# Design review: a minibinder for a transcription initiation protein

Target, a transcription initiation protein (possibly one domain of it): MTKYLISFPSEAMVVTEEDFPQVADAAHAVIEEAKAAGVYVFGGGIDEAVEPVLVTADGEIEAEIYRGSHLTGGFTVLELPNRAAAVHWAQKIAIACRCPQELREFMYDPAS

Starting binder: STTYDFSIYEFRMFLGVVLRTFLRPHRDDPEAVRAEIERLRRLAPSDLPPEVFDRIVRRVLREFGLV

In silico complex, binder last:
Amino acid sequence: MTKYLISFPSEAMVVTEEDFPQVADAAHAVIEEAKAAGVYVFGGGIDEAVEPVLVTADGEIEAEIYRGSHLTGGFTVLELPNRAAAVHWAQKIAIACRCPQELREFMYDPAS
Amino acid sequence: STTYDFSIYEFRMFLGVVLRTFLRPHRDDPEAVRAEIERLRRLAPSDLPPEVFDRIVRRVLREFGLV
Repeated sequence: MTKYLISFPSEAMVVTEEDFPQVADAAHAVIEEAKAAGVYVFGGGIDEAVEPVLVTADGEIEAEIYRGSHLTGGFTVLELPNRAAAVHWAQKIAIACRCPQELREFMYDPAS
Repeated sequence: STTYDFSIYEFRMFLGVVLRTFLRPHRDDPEAVRAEIERLRRLAPSDLPPEVFDRIVRRVLREFGLV
């Protein structure tokens, strides 16, 4: 079993007000399906009302984060047997959210 | 029209997504942008703090280079 990150940045989701309830319901249904299958680890939307900050080793808080950081939008972490299963679940989420999903694999870490 | 009953948490996602979708074809029309923001403000749940609404809107506008 390997953990996978399935995500999209905020700019990738193009959904009208009219369609949003269907998209929200479909996304929740896929998450419930993943929970029922016992593969759901964690997920959610990045809260855009909260500005991201950079926290230094000295405990300083800075407003400018790393350039090229695209940790916006939404993400889901699933634990799955292989990459083919992860592609299958990423496709389910892409259909529900009506936007392509980025798929990343976590390396094994016995401490996590 | 369909009334979608939002929790204050679901409205945060809704606001960001719908405003971005609107801005793509209308970003160069300041009156339309202002009108859409005010329309979305009237849809906000009464228990959503106004400053939360404003932070999300400002962040989206900044993404589009409008602030």

All structures and binding effects described here were predicted by computation, and none was measured.

## 1. Met13Phe

Binder Met13, in helix 1, lay against target Phe20. With phenylalanine in its place, predicted affinity was about the same, and the starting design remained the running best. The ring reached target Phe8, Met13 and Gly45 as well as Phe20, so there appeared to be room for it, but filling that room brought no clear benefit.

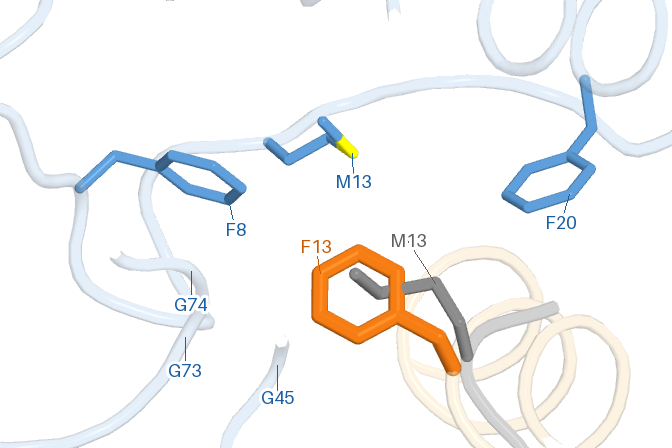
Met13Phe, with the old side chain in gray, the new one in orange, and target residues including Phe8, Met13, Phe20 and Gly45 in blue. Dashes in these pictures mark polar contacts in a single prediction; the text counts only contacts that most of the models share.

## 2. Arg24Ser + Arg59Leu

Binder Arg24, in helix 1, touched target Val14 and hydrogen-bonded to the backbone of Glu11. Binder Arg59, in helix 3, touched target Glu48 and bonded to the backbone of Val50. The variant was predicted to bind more weakly and was dropped. Ser24 had no lasting contact, Leu59 kept only target Glu48, and binder Arg62 lost its salt bridge to target Glu51. The missing polar links probably explained the decline.

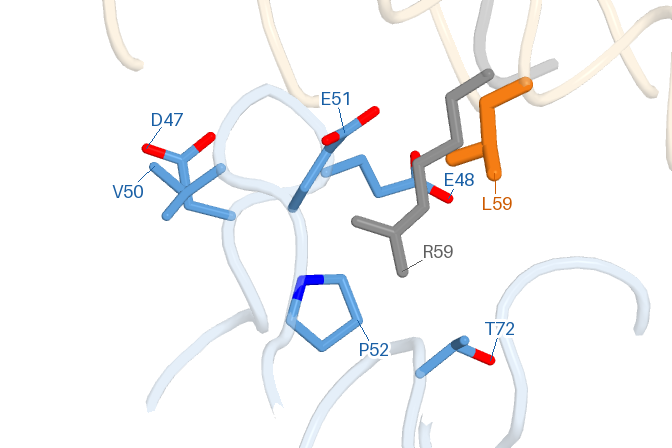
Arg59Leu beside target Glu48, Val50 and Glu51.

## 3. Tyr4Asn + Arg20Ser

Tyr4, in the binder's N-terminal loop, rested on target Pro21, while Arg20 in helix 1 touched target Ser10 and formed a salt bridge with Glu48. The predicted effect was negative, and neither change was kept. The binder could not be placed reliably. Losing an aromatic contact and a charge pair together may have left it too little to hold on to.

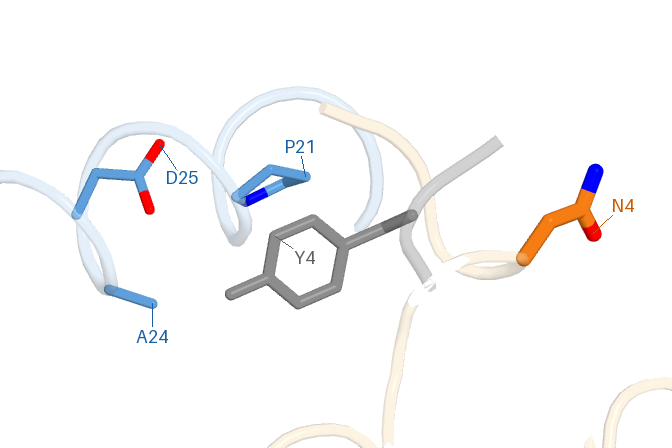
Tyr4Asn near target Pro21, Ala24 and Asp25.

## 4. Arg55Lys

In helix 3, binder Arg55 leaned on target Ala49. Lysine made no clear difference to predicted affinity, so the running best stood. It made the same contact, which suggested that arginine's guanidinium group was not needed here.

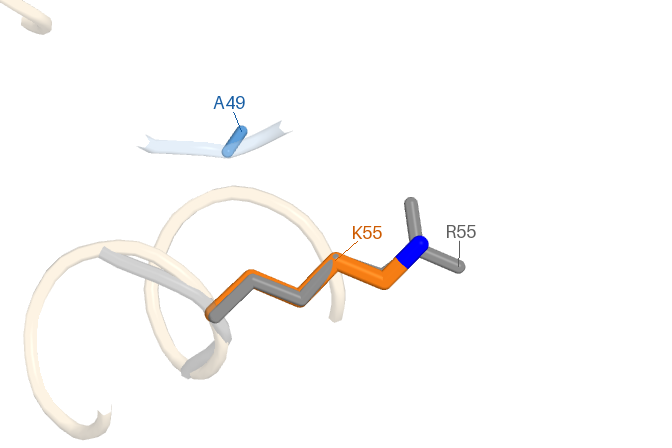
Arg55Lys next to target Ala49.

## 5. Phe6Leu + Arg12Lys

Binder Phe6, in the N-terminal loop, sat against target Phe20, and Arg12 in helix 1 formed a salt bridge with target Asp47. This variant was predicted to bind more tightly and became the running best. Lys12 preserved the bridge, Leu6 had no persistent target contact, and binder Thr21 lost touch with target Thr16. These contacts did not explain the gain, and neither change was tested alone.

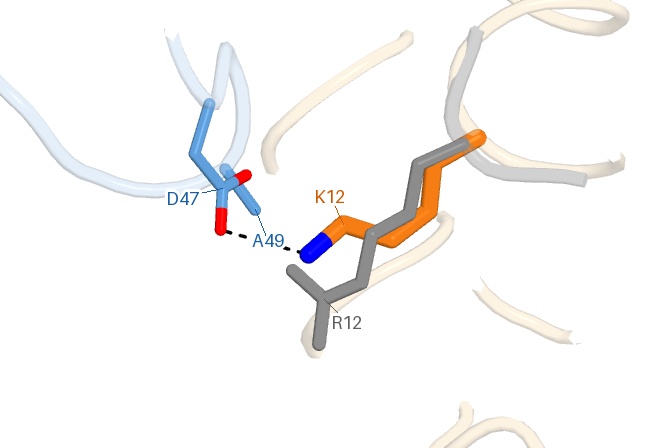
Arg12Lys with target Asp47 and Ala49.

## 6. Met13Phe

Binder Met13, still against target Phe20, was changed again, now with Leu6 and Lys12 present. The predicted effect was neutral, and methionine stayed. Phenylalanine touched target Phe8, Met13, Phe20, Gly45 and Gly73, but once more a wider footprint did not make a better design.

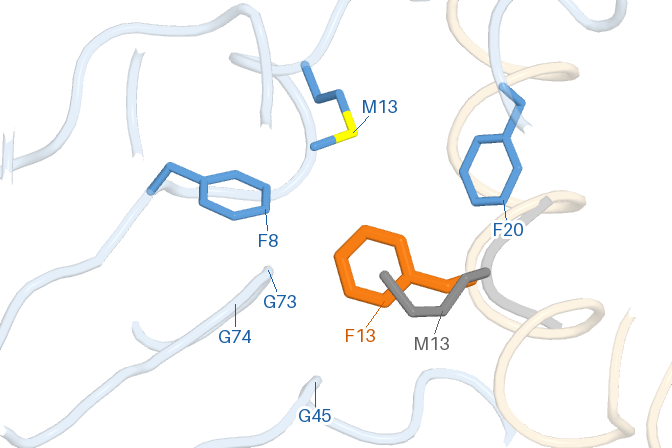
Met13Phe among target Phe8, Met13, Phe20, Gly45 and Gly73.

## 7. Lys12Arg + Ile56Glu

Binder Lys12 paired with target Asp47, and Ile56 in helix 3 lay against target Glu48 and Ala49. Predicted affinity decreased sharply, and the pair was discarded. No dependable binding pose emerged. Arginine had already bridged to Asp47 in the starting design, so the likelier cause, though not isolated, was Glu56, which swapped a hydrophobic contact for a negative charge beside acidic target Glu48.

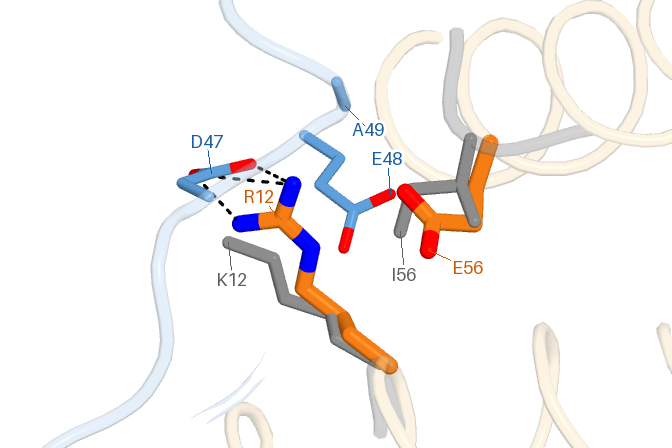
Ile56Glu and Lys12Arg around target Asp47, Glu48 and Ala49.

## 8. Tyr9Ile

Binder Tyr9, in helix 1, only grazed target Gly45. The isoleucine variant was predicted to bind about equally well and was not adopted. Ile9 had no regular partner on the target, so the tyrosine's glancing contact had probably contributed little.

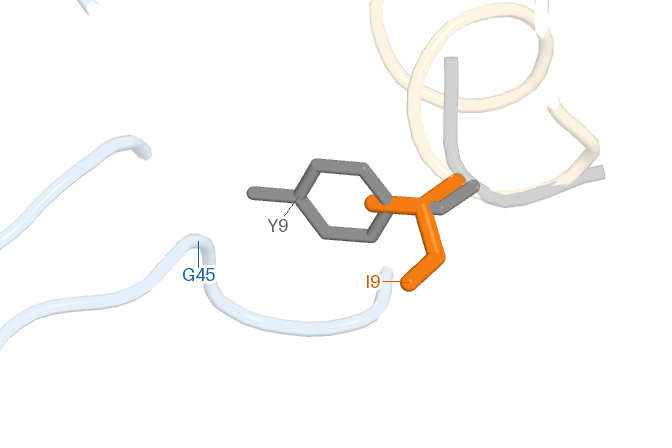
Tyr9Ile near target Gly45.

## 9. Thr3Val

Thr3, in the binder's N-terminal loop, made no lasting contact with the target. With valine, predicted affinity increased, and the change was carried forward. Val3 itself only brushed target Glu17 and Pro21, but contacts appeared elsewhere: binder Ser1 hydrogen-bonded to target Asp25, binder Leu6 settled on target Phe20, and binder Glu10 bonded to target His28. Replacing a hydroxyl with a methyl group, at nearly the same size, may have helped the whole loop lie against the target's helix.

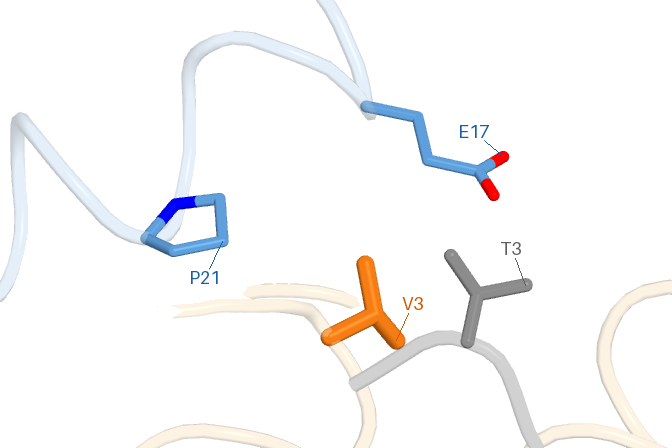
Thr3Val near target Glu17 and Pro21, with the old binder laid onto the new pose.

## 10. Ser1Met + Phe14Ile

Binder Ser1 hydrogen-bonded to target Asp25, and Phe14 in helix 1 pressed against target Glu17 and Phe20. The predicted effect was strongly negative, so both original residues stayed. The variant had no trustworthy pose to inspect. Methionine lacks serine's hydroxyl and isoleucine lacks a broad aromatic face, and either loss could have mattered.

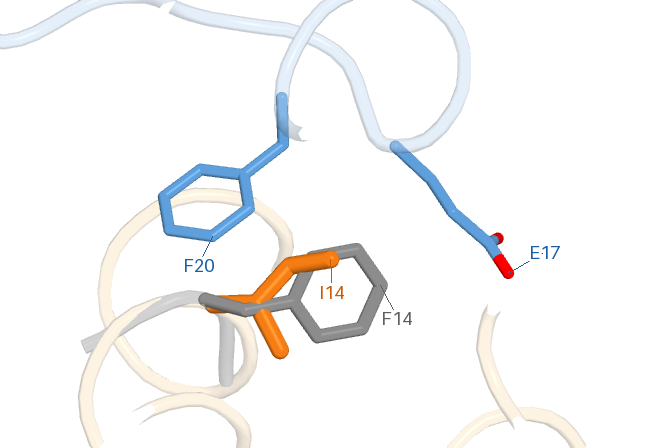
Phe14Ile beside target Glu17 and Phe20.

## 11. Pro25Lys + Glu36Lys

Binder Pro25, in helix 1, had no stable target contact, while Glu36 in helix 2 sat close to the like charge of target Glu17. The predicted effect was positive, and both lysines entered the running best. Lys36 formed a salt bridge with Glu17, whereas Lys25 found no partner. Binder Ser1 added a backbone hydrogen bond to target Asp25, binder Thr21 gained contact with target Val14 and Val15, and binder Glu63 was no longer near target Glu11. Turning repulsion into attraction was a plausible reason, although removing a proline from a helix may also have helped.

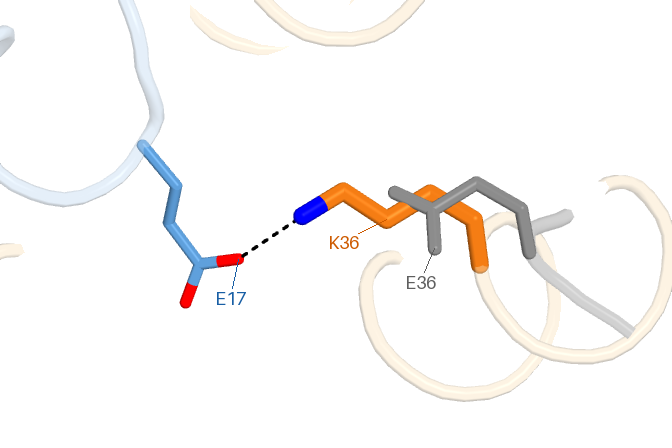
Glu36Lys next to target Glu17.

## 12. Val3Thr

Binder Val3, by now resting on target Pro21, was returned to threonine. The reverted design was predicted to bind more weakly, and valine was retained. Thr3 did not hold the contact, binder Ser1 lost a hydrogen bond to target Asp25, and binder Leu6 left target Phe20, although binder Val18 now reached that ring. This largely mirrored step 9 and supported the idea that valine helped seat the loop.

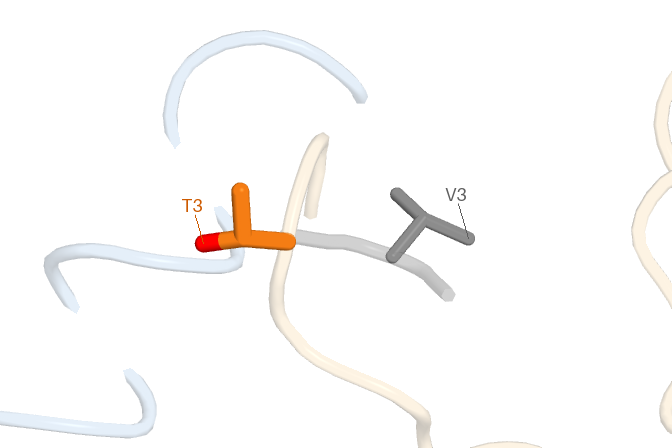
Val3Thr, with the old binder laid onto the new pose and no target residue close enough to draw.

## 13. Arg20Gln + Arg59Trp

Both binder arginines met target Glu48, Arg20 through a salt bridge and Arg59 by lying alongside it. The first also touched target Ser10, and the second bonded to the backbone of target Val50. Predicted affinity decreased greatly, and the variant was set aside. Its placement was too uncertain to assign contacts. Removing two positive charges from an acidic patch was probably costly, and tryptophan's bulk may have added to that.

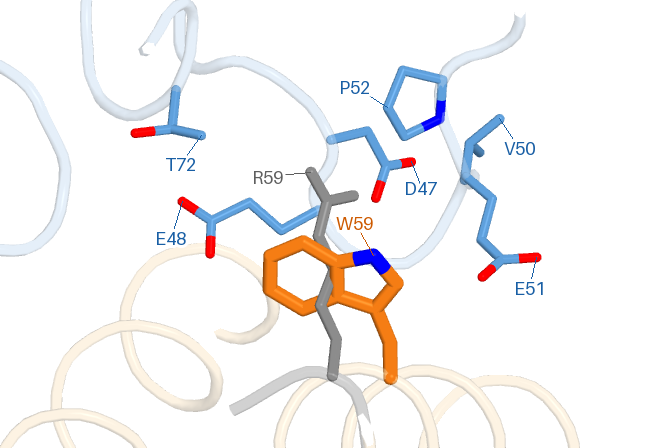
Arg59Trp beside target Glu48, Val50 and Glu51.

## 14. Phe14Asn + Val17Gln

On helix 1 of the binder, Phe14 contacted target Glu17 and Phe20, and Val17 nestled among target Met13, Val15 and Phe20. The variant was predicted to bind far more weakly and was not kept. Asn14 retained only Phe20, while Gln17 touched target Ser10 and Met13. Binder Thr21 lost contact with target Val14 and Thr16, and binder Glu10 came near the like charge of target Asp25. Polar amides probably suited this hydrophobic patch poorly, since burying them costs hydrogen bonds to water.

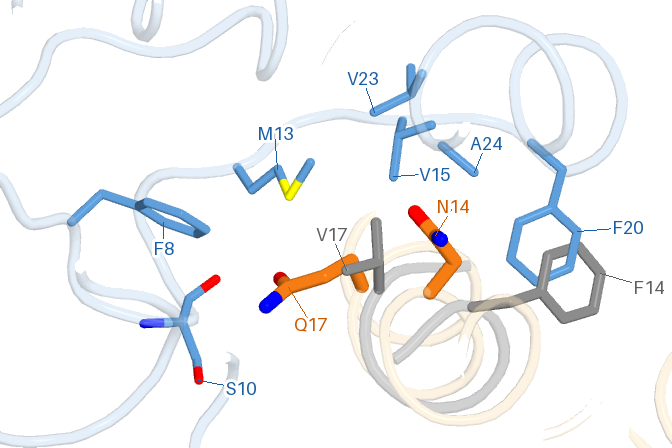
Val17Gln and Phe14Asn among target Ser10, Met13, Val15 and Phe20.

## 15. Val3Thr + Phe14Tyr

Binder Val3 touched target Pro21, and binder Phe14 lay on target Glu17 and Phe20. A large decrease in predicted affinity followed, leaving the running best as it was. Tyr14 kept both contacts and added a hydrogen bond to Glu17, but the binder's loop lost its hold on target Pro21, Asp25 and Phe20. Val3Thr alone had cost less in step 12, so the tyrosine probably did further harm despite its new bond, perhaps because its hydroxyl disturbed the fit.

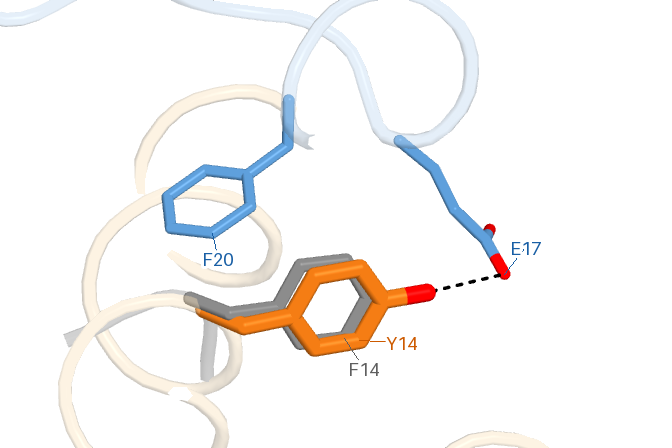
Phe14Tyr with target Glu17 and Phe20.

## 16. Thr21Phe

Binder Thr21, in helix 1, lay along the target loop of Val14, Val15 and Thr16 and hydrogen-bonded to the backbone of Val15. Phenylalanine had a negative predicted effect and was rejected. The ring touched Val14 and Val15 but could not supply that bond. Binder Val17 and Arg24 also lost contact with target Val15 and Val14, respectively, and new contacts elsewhere did not compensate. A small side chain with a hydroxyl seemed to suit this stretch of backbone better.

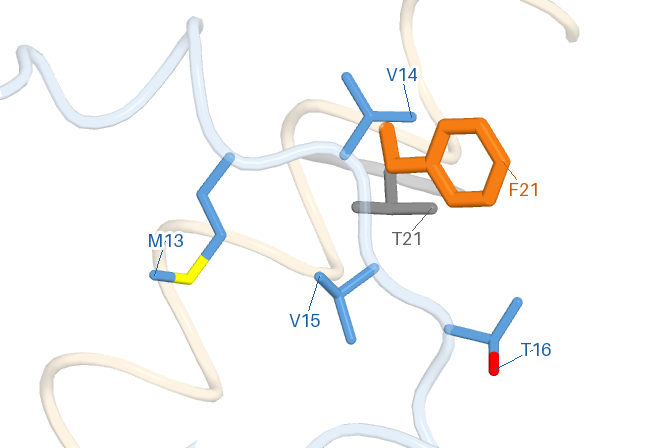
Thr21Phe along target Met13, Val14, Val15 and Thr16.

## 17. Phe14Tyr + Val17Arg

Binder Phe14 and Val17 shared target Phe20, the former also touching target Glu17 and the latter target Met13 and Val15. The predicted effect was large and negative, and the changes were dropped. Tyr14 now met target Met13, Phe20, Val23 and Ala24, while Arg17 reached target Phe8 and Met13. This suggested that helix 1 had shifted, perhaps to accommodate a long, charged side chain in hydrophobic surroundings, though the tyrosine may have shared the blame.

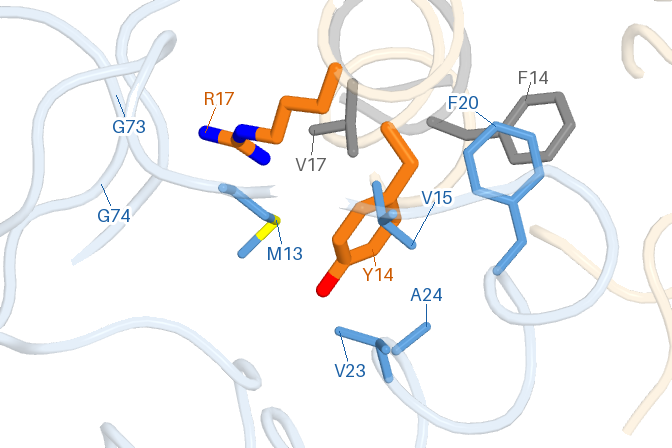
Val17Arg and Phe14Tyr among target Met13, Val15, Phe20, Val23 and Ala24.

## 18. Phe14Val + Ile56Val

Binder Phe14 lay against target Glu17 and Phe20, and binder Ile56 against target Glu48 and Ala49. With two valines, the design was predicted to bind much more weakly and went no further. Val56 kept both partners, but Val14 lost Glu17, and the links from binder Ser1, Leu6 and Glu10 to target Asp25, Phe20 and His28 were reduced or gone. That pattern pointed toward the missing ring, without excluding a cost at position 56.

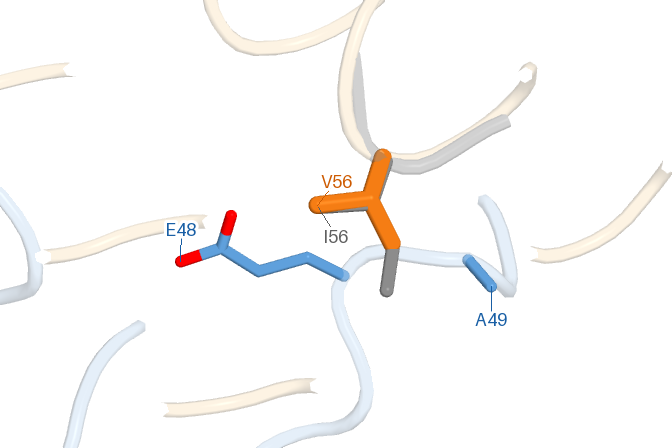
Ile56Val next to target Glu48 and Ala49.

## 19. Glu10Ile + Met13Thr

In helix 1, binder Glu10 touched and hydrogen-bonded to target His28, while binder Met13 only skimmed target Phe20 and Gly45. Predicted affinity decreased steeply, and the running best was unchanged. The complex could not be modelled with confidence. Losing the histidine bond may have contributed, as may placing two beta-branched residues, which favor helices less, in one turn.

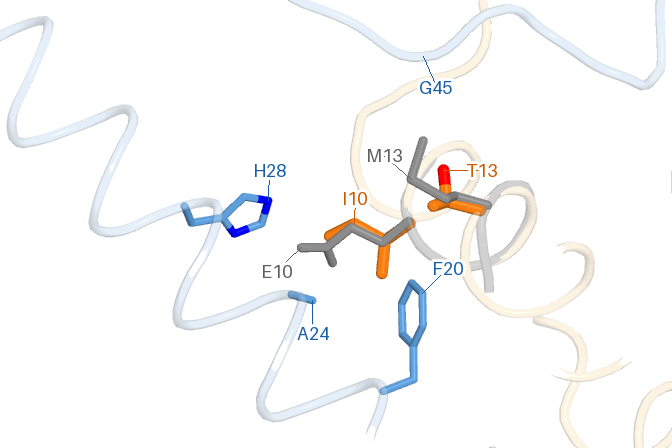
Glu10Ile and Met13Thr near target Phe20, Ala24, His28 and Gly45, with the variant laid onto the earlier design's pose.

## The final design and what the predictions favor

The best design overall came from step 11: STVYDLSIYEFKMFLGVVLRTFLRKHRDDPEAVRAKIERLRRLAPSDLPPEVFDRIVRRVLREFGLV

It carried Thr3Val + Phe6Leu + Arg12Lys + Pro25Lys + Glu36Lys, had a confidently modelled interface, and was predicted to bind far more tightly than the starting design.

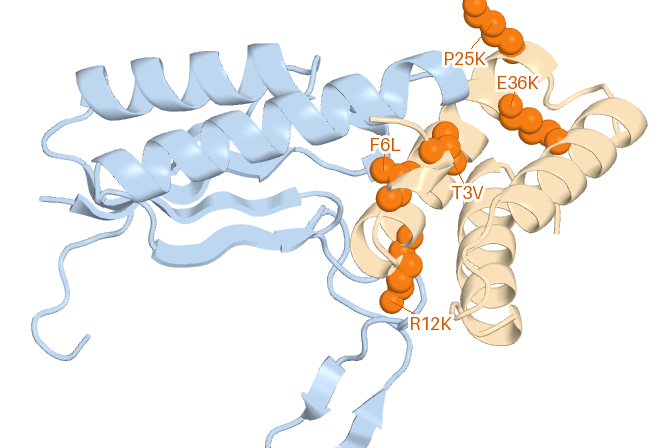
The final complex, with the target in pale blue, the binder in pale orange and the side chains that differ from the start as orange spheres.

The predictions favored a hydrophobic center on helix 1, with binder Phe14 and Val17 covering target Phe20 and its neighbors. Every variant that replaced Phe14, whether with isoleucine, asparagine, tyrosine or valine, fared far worse, as did those with glutamine or arginine at 17, although each carried a second change. Nearby, they favored a small hydrogen-bonding residue, binder Thr21, against the backbone of target Val15. In the binder's loop, valine at 3 was preferred to threonine and went with contacts from Ser1 to target Asp25 and from Leu6 to target Phe20. Binder Glu10, facing target His28, also appeared worth keeping.

Around that center, the predictions favored positive binder residues opposite target acids: Lys12 at Asp47, Arg20 at Glu48, Lys36 and Arg39 at Glu17, and Arg62 at Glu51. On helix 3 they favored keeping hydrophobic Ile56 and the backbone-bonding Arg59. Much of this evidence came from paired changes, and Arg39 and Arg62 were never varied. The changes to avoid appeared to be stripping interface arginines, adding an acid near target Glu48, making the center polar and putting a bulky ring at binder position 21. The substitutions tried alone at binder positions 9, 13 and 55 were tolerated, but none increased predicted affinity.